# Reading the interface between a minibinder and a cupin

The starting design is an 81-residue minibinder set against a bacterial cupin type-2 domain-containing protein.

Target sequence: MTETRQTAVPTIQIENDRVIVTEWKFPPGAETTWHTHEYDYVVVPQTSGKLLIESESGKNISDLTVGQSYTRPKGVKHNVINSNEYEFVFIEIELK

Starting binder sequence: GNYNGLKKEVLKQLEEELAYFDAKGDPKAKAVIYVPLELDEGEYDEVNFMFSKKDAKKLYEKAKKMTDKELHDYLRNMTGA

Modelled complex:
């Protein structure tokens, strides 16, 4: 039987009528699973390194760097995978 | 940002990868292309993309119909957590 990846661990840090701030911790090999973002959002890396991003039309290796935050629009559908041998952490800030 | 020549480079890499598929006949092979994307204002980095043969062919046909900027934005939207 093929084993599945461990699921990344979200912890909501702030939730109000304007934002949802979630810490995502990825053990080695963990994934978010496929999801579609309901809101525009900001990613604030806490670990520098590469993540494997699966989208409907392909995969890419995205390099995240502590101190270099970025934004993504609502509607993005993907699976985010920590293919590193170490824990990966980023903060996600959803903008309602 | 300056995206001049992106379309030409992406199409070239896809043509080379698709020709390689046809020569090898391996259905599990992935097309790998390296695309310079503006990931932060004024900061360009080379992003490694992997596609099945089917998805590489779809991208090739889409990219032919796009401007450099449209293709950049399309690929950029695939990146990131």
């Amino acid at each position: 039987m093929t084993e599945t990846r461990q699921t990344a661990v979200p912890t909501i840090q702030i939730e109000n009528d304007r934002v949802i701030v979630t810490e995502w911790k990825f053990p080695p090999g963990a994934e978010t699973t496929w999801h579609t973002h309901e809101y525009d959002y900001v990613v604030v890396p806490q670990t520098s390194g590469k993540l494997l991003i699966e989208s409907e039309s392909g995969k890419n290796i995205s390099d995240l760097t502590v101190g270099q935050s970025y934004t993504r629009p609502k509607g993005v559908k993907h699976n985010v995978i920590n293919s590193n041998e170490y824990e990966f952490v980023f903060i996600e800030i959803e903008l309602k | 940002g300056n995206y001049n020549g992106l379309k030409k480079e992406v199409l070239k890499q896809l043509e080379e990868e698709l020709a390689y598929f046809d020569a090898k006949g391996d259905p599990k092979a992935k097309a790998v292309i390296y695309v310079p994307l503006e990931l932060d204002e004024g900061e360009y980095d080379e992003v490694n993309f992997m596609f099945s043969k089917k998805d590489a062919k779809k991208l090739y046909e889409k990219a032919k119909k796009m401007t450099d900027k449209e293709l950049h934005d399309y690929l950029r939207n695939m990146t990131g957590a």

The binder's second strand pairs with a target strand, its Asn48 and Met50 making backbone hydrogen bonds to target Ile61 and Lys59. Its third helix runs past target Ser57, Asn60 and Arg72, and its last residue, Ala81, rests against target Val80 and Phe90.

Every structure and every verdict on binding here comes from prediction, not measurement. Each trial mutates the reference, meaning the best binder so far, and is compared with it.

## Trial 1: Gly80 to Phe

Q: In the binder's tail, the Gly80 backbone hydrogen-bonds to target Ser62 and His78. How does phenylalanine fare here?

A: It scores below the reference and is dropped. The variant has no reliable placement, perhaps because a ring cannot fit where the tail lies so close to the target.

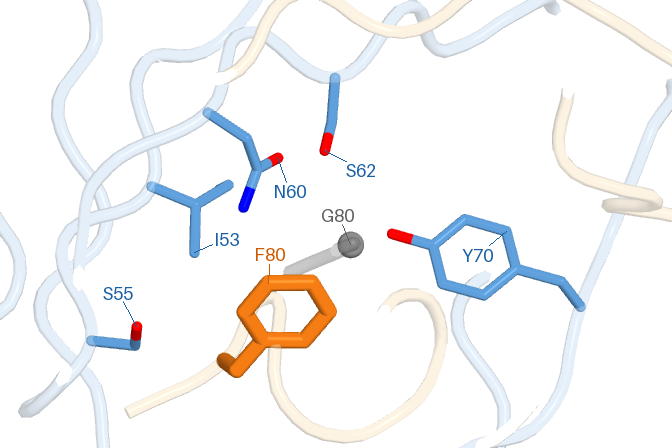
Gly80 to Phe laid onto the earlier design's pose, with the old residue gray, the new orange, and target Ile53, Ser55, Asn60, Ser62 and Tyr70 blue. Dashes in these pictures mark polar contacts in a single prediction; the description keeps to bonds found in a majority of the models.

## Trial 2: Glu41 to Gln

Q: Binder loop residue Glu41 has no lasting contact with the target. What does its neutral counterpart do?

A: The mutation is predicted to improve binding greatly and joins the reference. Gln41 lies against target Gln68 and hydrogen-bonds to the Ser69 backbone. Binder Asp40 now engages target Tyr70 and Thr71, and binder Val47 meets target Asn60, although binder Asn77 loses its bonds to target Arg72. An amide can donate a hydrogen bond where a carboxylate cannot, which probably anchors the loop.

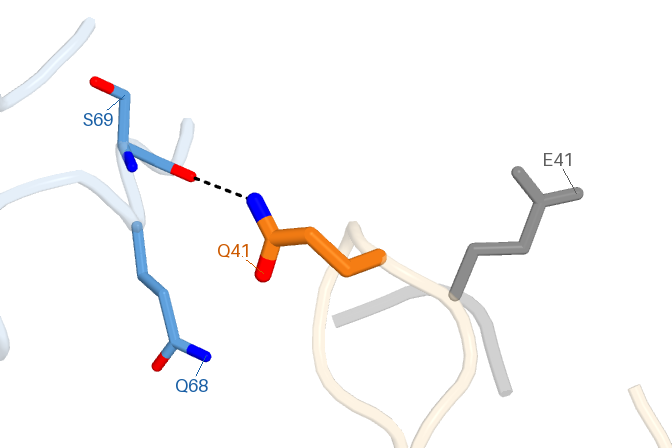
Glu41 to Gln, with target Gln68 and Ser69.

## Trial 3: Arg76 to Trp

Q: Arg76, in the binder's third helix, bonds through its backbone to target Arg72, placing positive charges close together. What follows from an uncharged ring?

A: The variant ranks lower, so arginine stays. Trp76 keeps the bond and leans on target Arg72, but binder Gln41 no longer rests on target Gln68. That loss may outweigh any relief from repulsion.

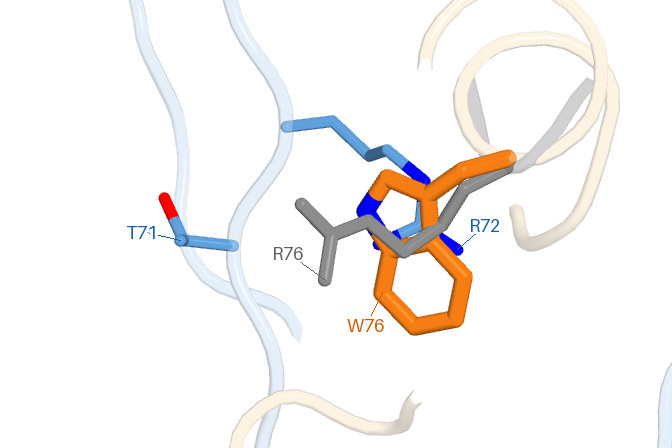
Arg76 to Trp, with target Thr71 and Arg72.

## Trial 4: Phe49 to Gln

Q: Phe49, on the binder's pairing strand, lies against target Asn60. Does a polar side chain suit this polar neighbor?

A: The calculation strongly disfavors it, and the reference stands. No dependable complex emerges, suggesting that the ring supplies packing or strand support that glutamine cannot.

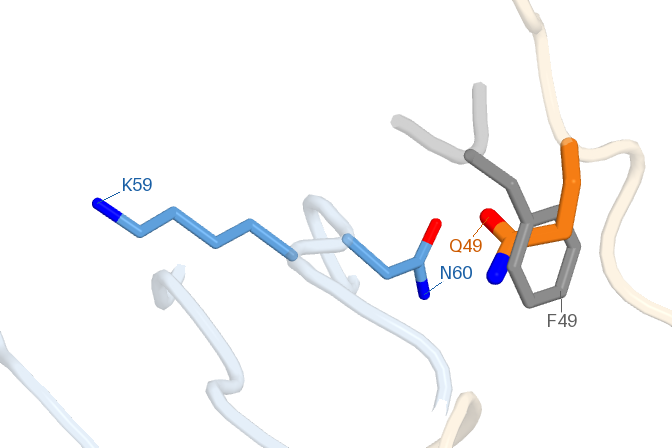
Phe49 to Gln, with target Lys59 and Asn60.

## Trial 5: Val47 to Thr and Gly80 to Gln

Q: Binder Val47 touches target Asn60 from the strand, while the binder's Gly80 backbone bonds to target Ser62. What if both take polar side chains?

A: The pair is predicted to be very harmful and is discarded. The binder's position becomes uncertain. Crowding at position 80 would fit trial 1, but the mutations cannot be separated.

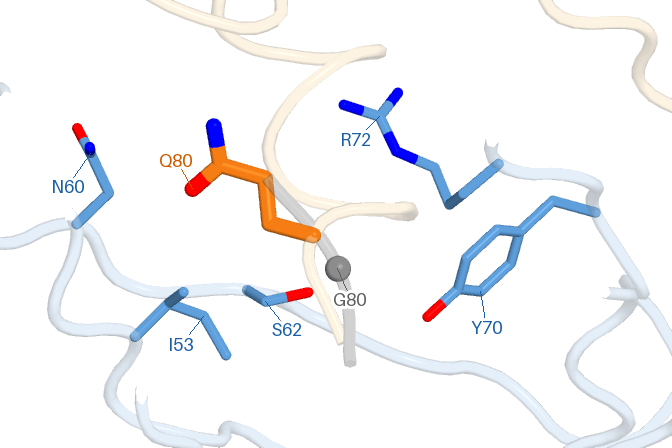
Gly80 to Gln, with target Ile53, Asn60, Ser62, Tyr70 and Arg72.

## Trial 6: Asn48 to Glu

Q: Binder Asn48 pairs backbone to backbone with target Ile61. Does a longer, acidic side chain matter?

A: It scores above the reference and is carried forward. The backbone bond is unchanged, so the contacts do not explain the gain. One possibility is that glutamate adopts strand geometry more readily than asparagine.

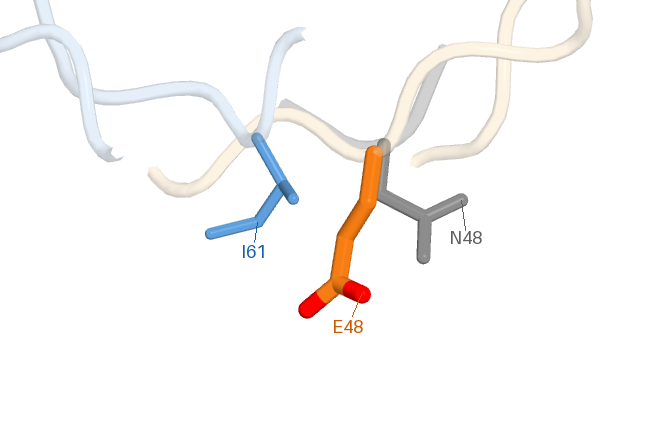
Asn48 to Glu, with target Ile61.

## Trial 7: Ala81 to Leu

Q: The binder's terminal Ala81 nestles against target Val80 and Phe90, its backbone bonding to target Tyr41 and Tyr70. How does a larger hydrophobic residue compare?

A: It ranks far lower, and alanine is retained. Leu81 gives up those partners, instead touching target Ser62 and bonding through its backbone to Arg72. The branched side chain seems too bulky for the original site.

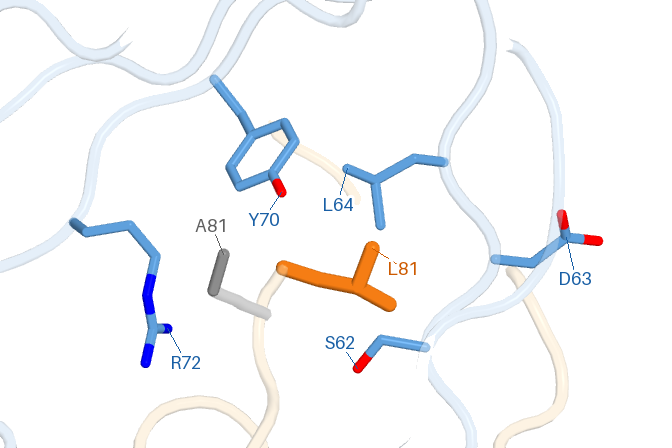
Ala81 to Leu, with the old binder laid onto the new pose near target Ser62, Asp63, Leu64, Tyr70 and Arg72.

## Trial 8: Asp45 to Gln

Q: Asp45, on the binder's second strand, sits near the likewise negative target Asp63. What does removing its charge do?

A: The mutation is predicted to be harmless but no real help, and is not adopted. Gln45 only grazes target Asp63, and the original repulsion appears to cost little.

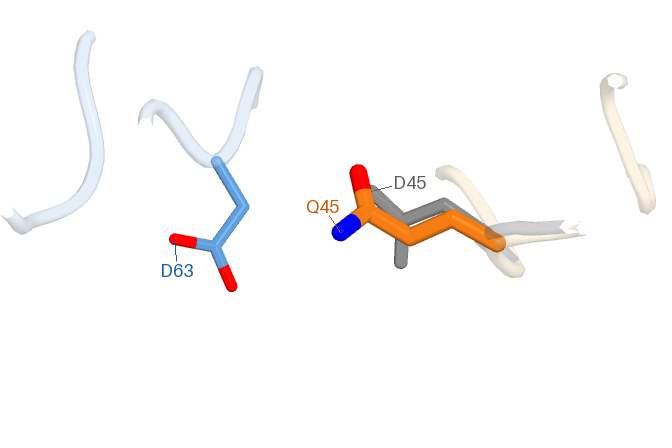
Asp45 to Gln, with target Asp63.

## Trial 9: Val47 to Trp and Thr79 to Gln

Q: Binder Val47 and tail residue Thr79 both touch target Asn60, and Thr79 bonds to target Arg72 through backbone and side chain. What happens when both grow?

A: Binding is predicted to be severely impaired, so neither is kept. No convincing arrangement is found. Crowding around target Asn60 is plausible, though either mutation could be responsible.

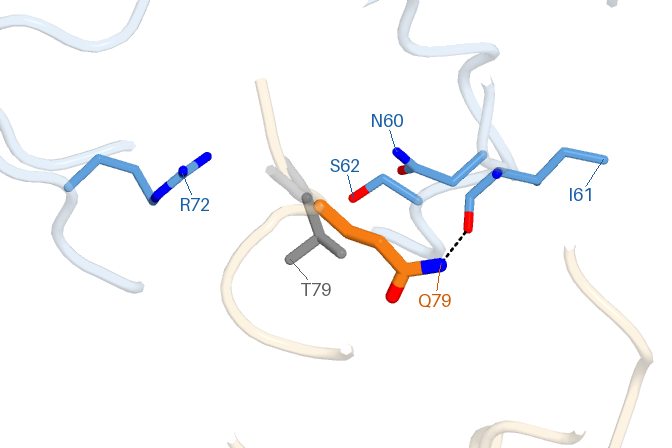
Thr79 to Gln, with target Asn60, Ile61, Ser62 and Arg72.

## Trial 10: Tyr74 to Phe

Q: Tyr74, in the binder's third helix, just brushes target Ser57. Does its hydroxyl count?

A: The variant scores about level with the reference, which keeps tyrosine. Phe74 brushes the same serine, and binder Met78 gains contact with target Gly58. The hydroxyl apparently contributes little in this setting.

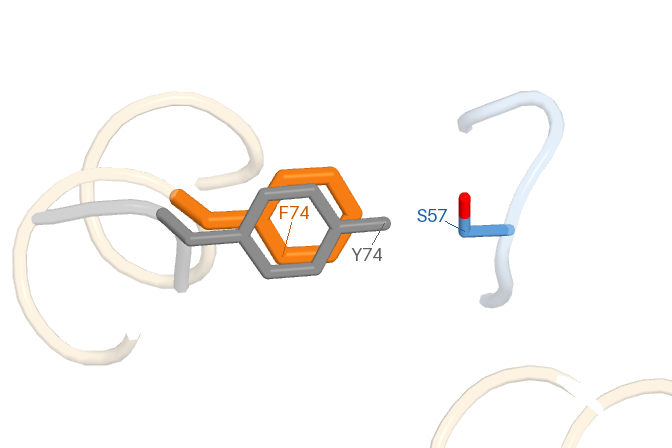
Tyr74 to Phe, with target Ser57.

## Trial 11: Leu39 to Phe

Q: Leu39, on the binder's first strand, scarcely reaches target Gln68. What does an aromatic ring bring?

A: The calculation disfavors it, and leucine remains. Phe39 makes only glancing contact, now with target Arg72, which leaves the decline unexplained.

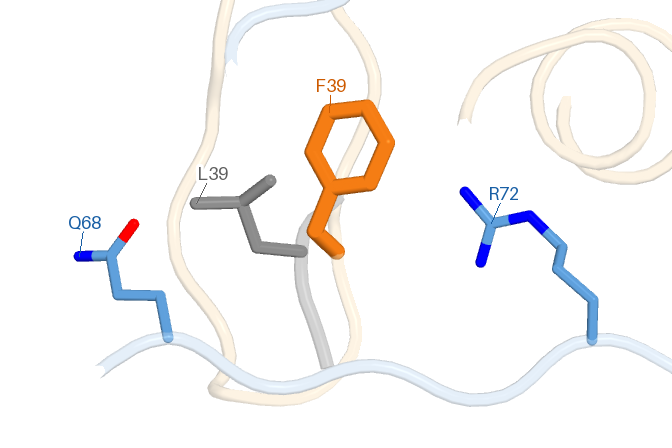
Leu39 to Phe, with target Gln68 and Arg72.

## Trial 12: Gln41 to Met

Q: Binder Gln41 rests on target Gln68 and bonds to the Ser69 backbone. Can a nonpolar residue of similar size stand in?

A: Methionine ranks lower and is set aside. It holds no steady contact with the target. Together with trial 2, this suggests that the amide matters and neutrality alone is insufficient.

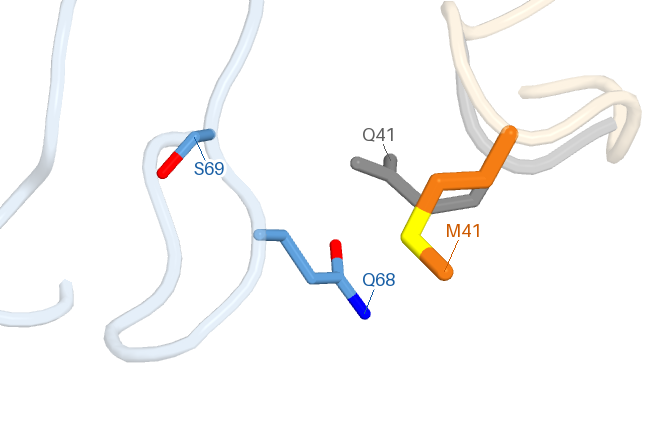
Gln41 to Met, with target Gln68 and Ser69.

## Trial 13: Met78 to Tyr

Q: Met78 ends the binder's third helix, its backbone bonded to target Asn60. How is tyrosine received?

A: It scores far below the reference and is dropped. The binder cannot be placed with confidence. A rigid ring may not fit where flexible methionine does.

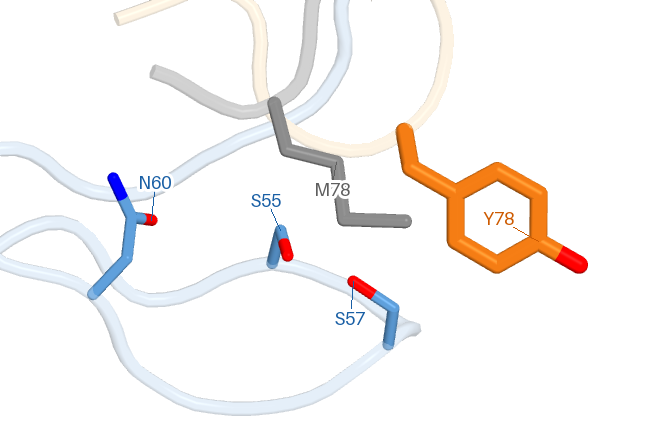
Met78 to Tyr, with target Ser55, Ser57 and Asn60.

## Trial 14: Phe21 to Val and Asp55 to Gln

Q: Phe21, in the binder's first helix, has no stable target contact, while Asp55, in its second, touches target Ser57. What do these mutations do together?

A: They are predicted to be helpful, and both enter the reference. Val21 stays off the interface. Gln55 still touches target Ser57 and adds a hydrogen bond to the Glu56 backbone. Binder Tyr74 now bonds to target Ser57, and binder Met78 meets target Gly58. Glutamine's longer reach and donor group offer a likely explanation, but neither mutation is tested alone.

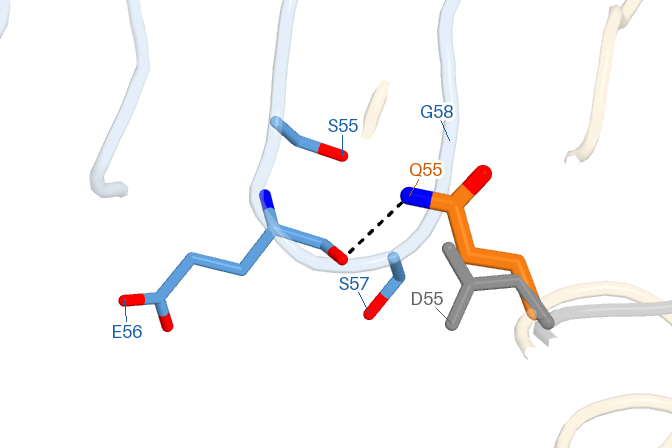
Asp55 to Gln, with target Ser55, Glu56, Ser57 and Gly58.

## Trial 15: Phe49 to Asp and Ala81 to Phe

Q: Binder Phe49 covers target Asn60, and binder Ala81 sits against target Val80 and Phe90. What if the strand loses a ring and the tail gains one?

A: The variant ranks far lower and is discarded. It has no trustworthy bound position. Both sites are sensitive in earlier trials, so both mutations may contribute.

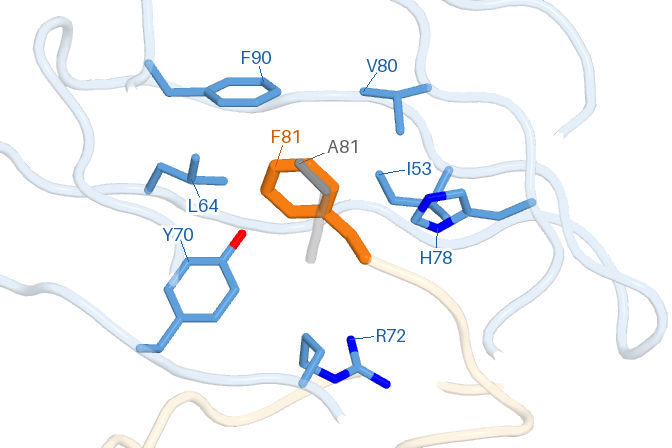
Ala81 to Phe, with target residues including Tyr70, His78, Val80 and Phe90.

## Trial 16: Met50 to Tyr and Phe51 to Leu

Q: On the binder's strand, Met50 pairs with target Lys59 and lies along Lys59, Asn60 and Ile61, while binder Phe51 covers target Ser57 and Gly58. What does moving the aromatic position do?

A: The calculation strongly disfavors the pair, leaving the reference unchanged. Tyr50 retains only target Lys59, and binder Leu51 only target Ser57. Binder Met78 gains target Ser55, but binder Gln41, Glu48 and Gln55 lose their respective links to target Gln68, Ile61 and Glu56. The strand pairing seems to loosen, disturbing the wider interface.

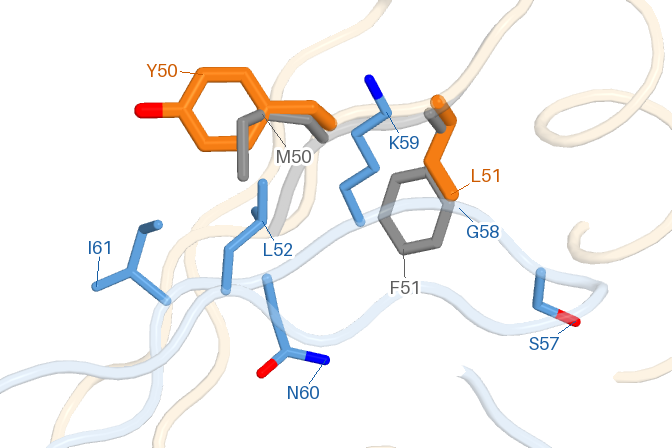
Met50 to Tyr and Phe51 to Leu, with target Leu52 and Ser57 through Ile61.

## Trial 17: Ala81 to Met

Q: Binder Ala81 still bonds to target Tyr41 and Tyr70 and touches Val80 and Phe90. How does a long, unbranched side chain fare?

A: It is predicted to impair binding greatly and is not kept. Met81 additionally reaches target Val43, Leu51, Ile53 and Leu64, while its backbone trades target Tyr41 for His35, His37 and His78. Binder Asp40 gains a salt bridge to target Arg72, and binder Val47 leaves target Asn60. The richer contacts do not explain the fall, though accommodating the extra bulk may strain the fit.

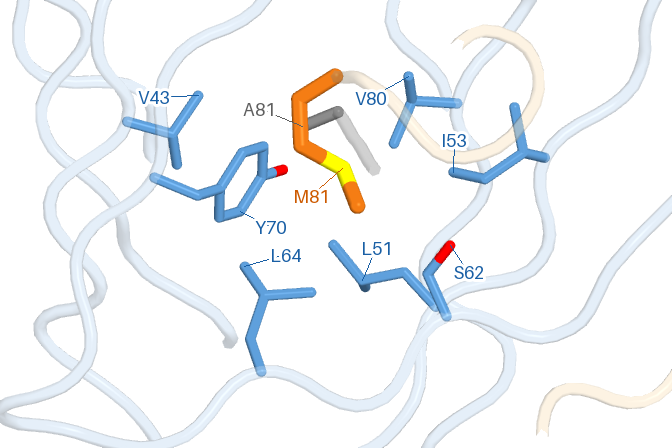
Ala81 to Met, with target residues including Val43, Leu51, Ile53, Leu64 and Val80.

## Trial 18: Phe49 to Asp and Tyr74 to Thr

Q: Binder Phe49 lies on target Asn60, and binder Tyr74 bonds to target Ser57. What if small polar residues replace both rings?

A: The pair scores far below the reference and is dropped. Asp49 hydrogen-bonds to target Asn60, but Thr74 finds no steady partner. Binder Asp40 forms a salt bridge with target Arg72 and binder Asp45 moves clear of target Asp63, yet binder Gln41 and Val47 lose their packing. As in trial 4, polarity seems a poor substitute for the ring at position 49, although Thr74 may share the blame.

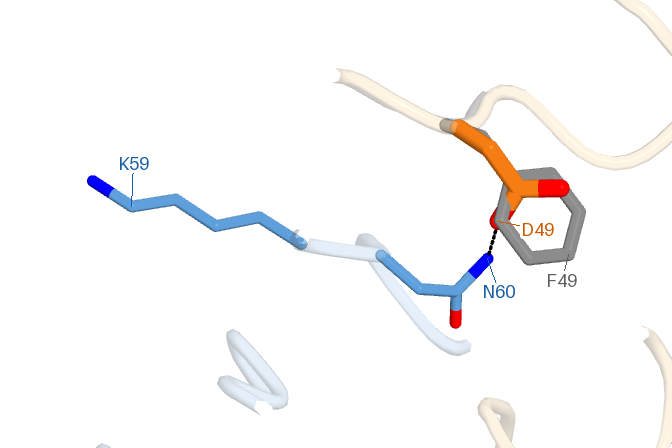
Phe49 to Asp, with target Lys59 and Asn60.

## The resulting design

The best design comes from trial 14 and ranks far higher than the start, with a confidently predicted interface. It carries Phe21 to Val, Glu41 to Gln, Asn48 to Glu and Asp55 to Gln.

Final binder sequence: GNYNGLKKEVLKQLEEELAYVDAKGDPKAKAVIYVPLELDQGEYDEVEFMFSKKQAKKLYEKAKKMTDKELHDYLRNMTGA

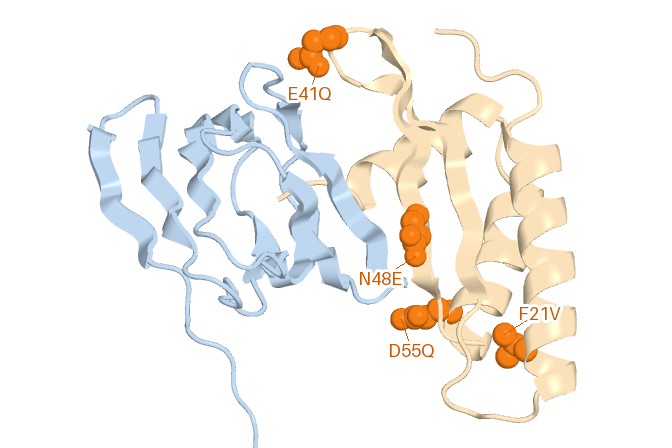
The whole final complex, with the target pale blue, the binder pale orange and side chains that differ from the start as orange spheres.

## What this target wants

The predictions favor a binder strand paired with target Lys59 to Ile61, carrying glutamate at 48, an aromatic ring at 49, and the hydrophobic Met50 and Phe51. On the flanks, they favor amides that reach the target's backbone: Gln41 to target Ser69 and, less certainly because it arrives with Val21, Gln55 to target Glu56.

Toward the binder's end, the calculation prefers flexible Met78 and a compact tail of Thr79, Gly80 and Ala81, though Thr79 is only changed in a pair. It disfavors enlarging positions 80 or 81, even when contacts multiply, as well as making 49 polar or adding rings at 39, 76 or 78. Removing like charges at 45 or 76 brings no predicted gain with the replacements tried.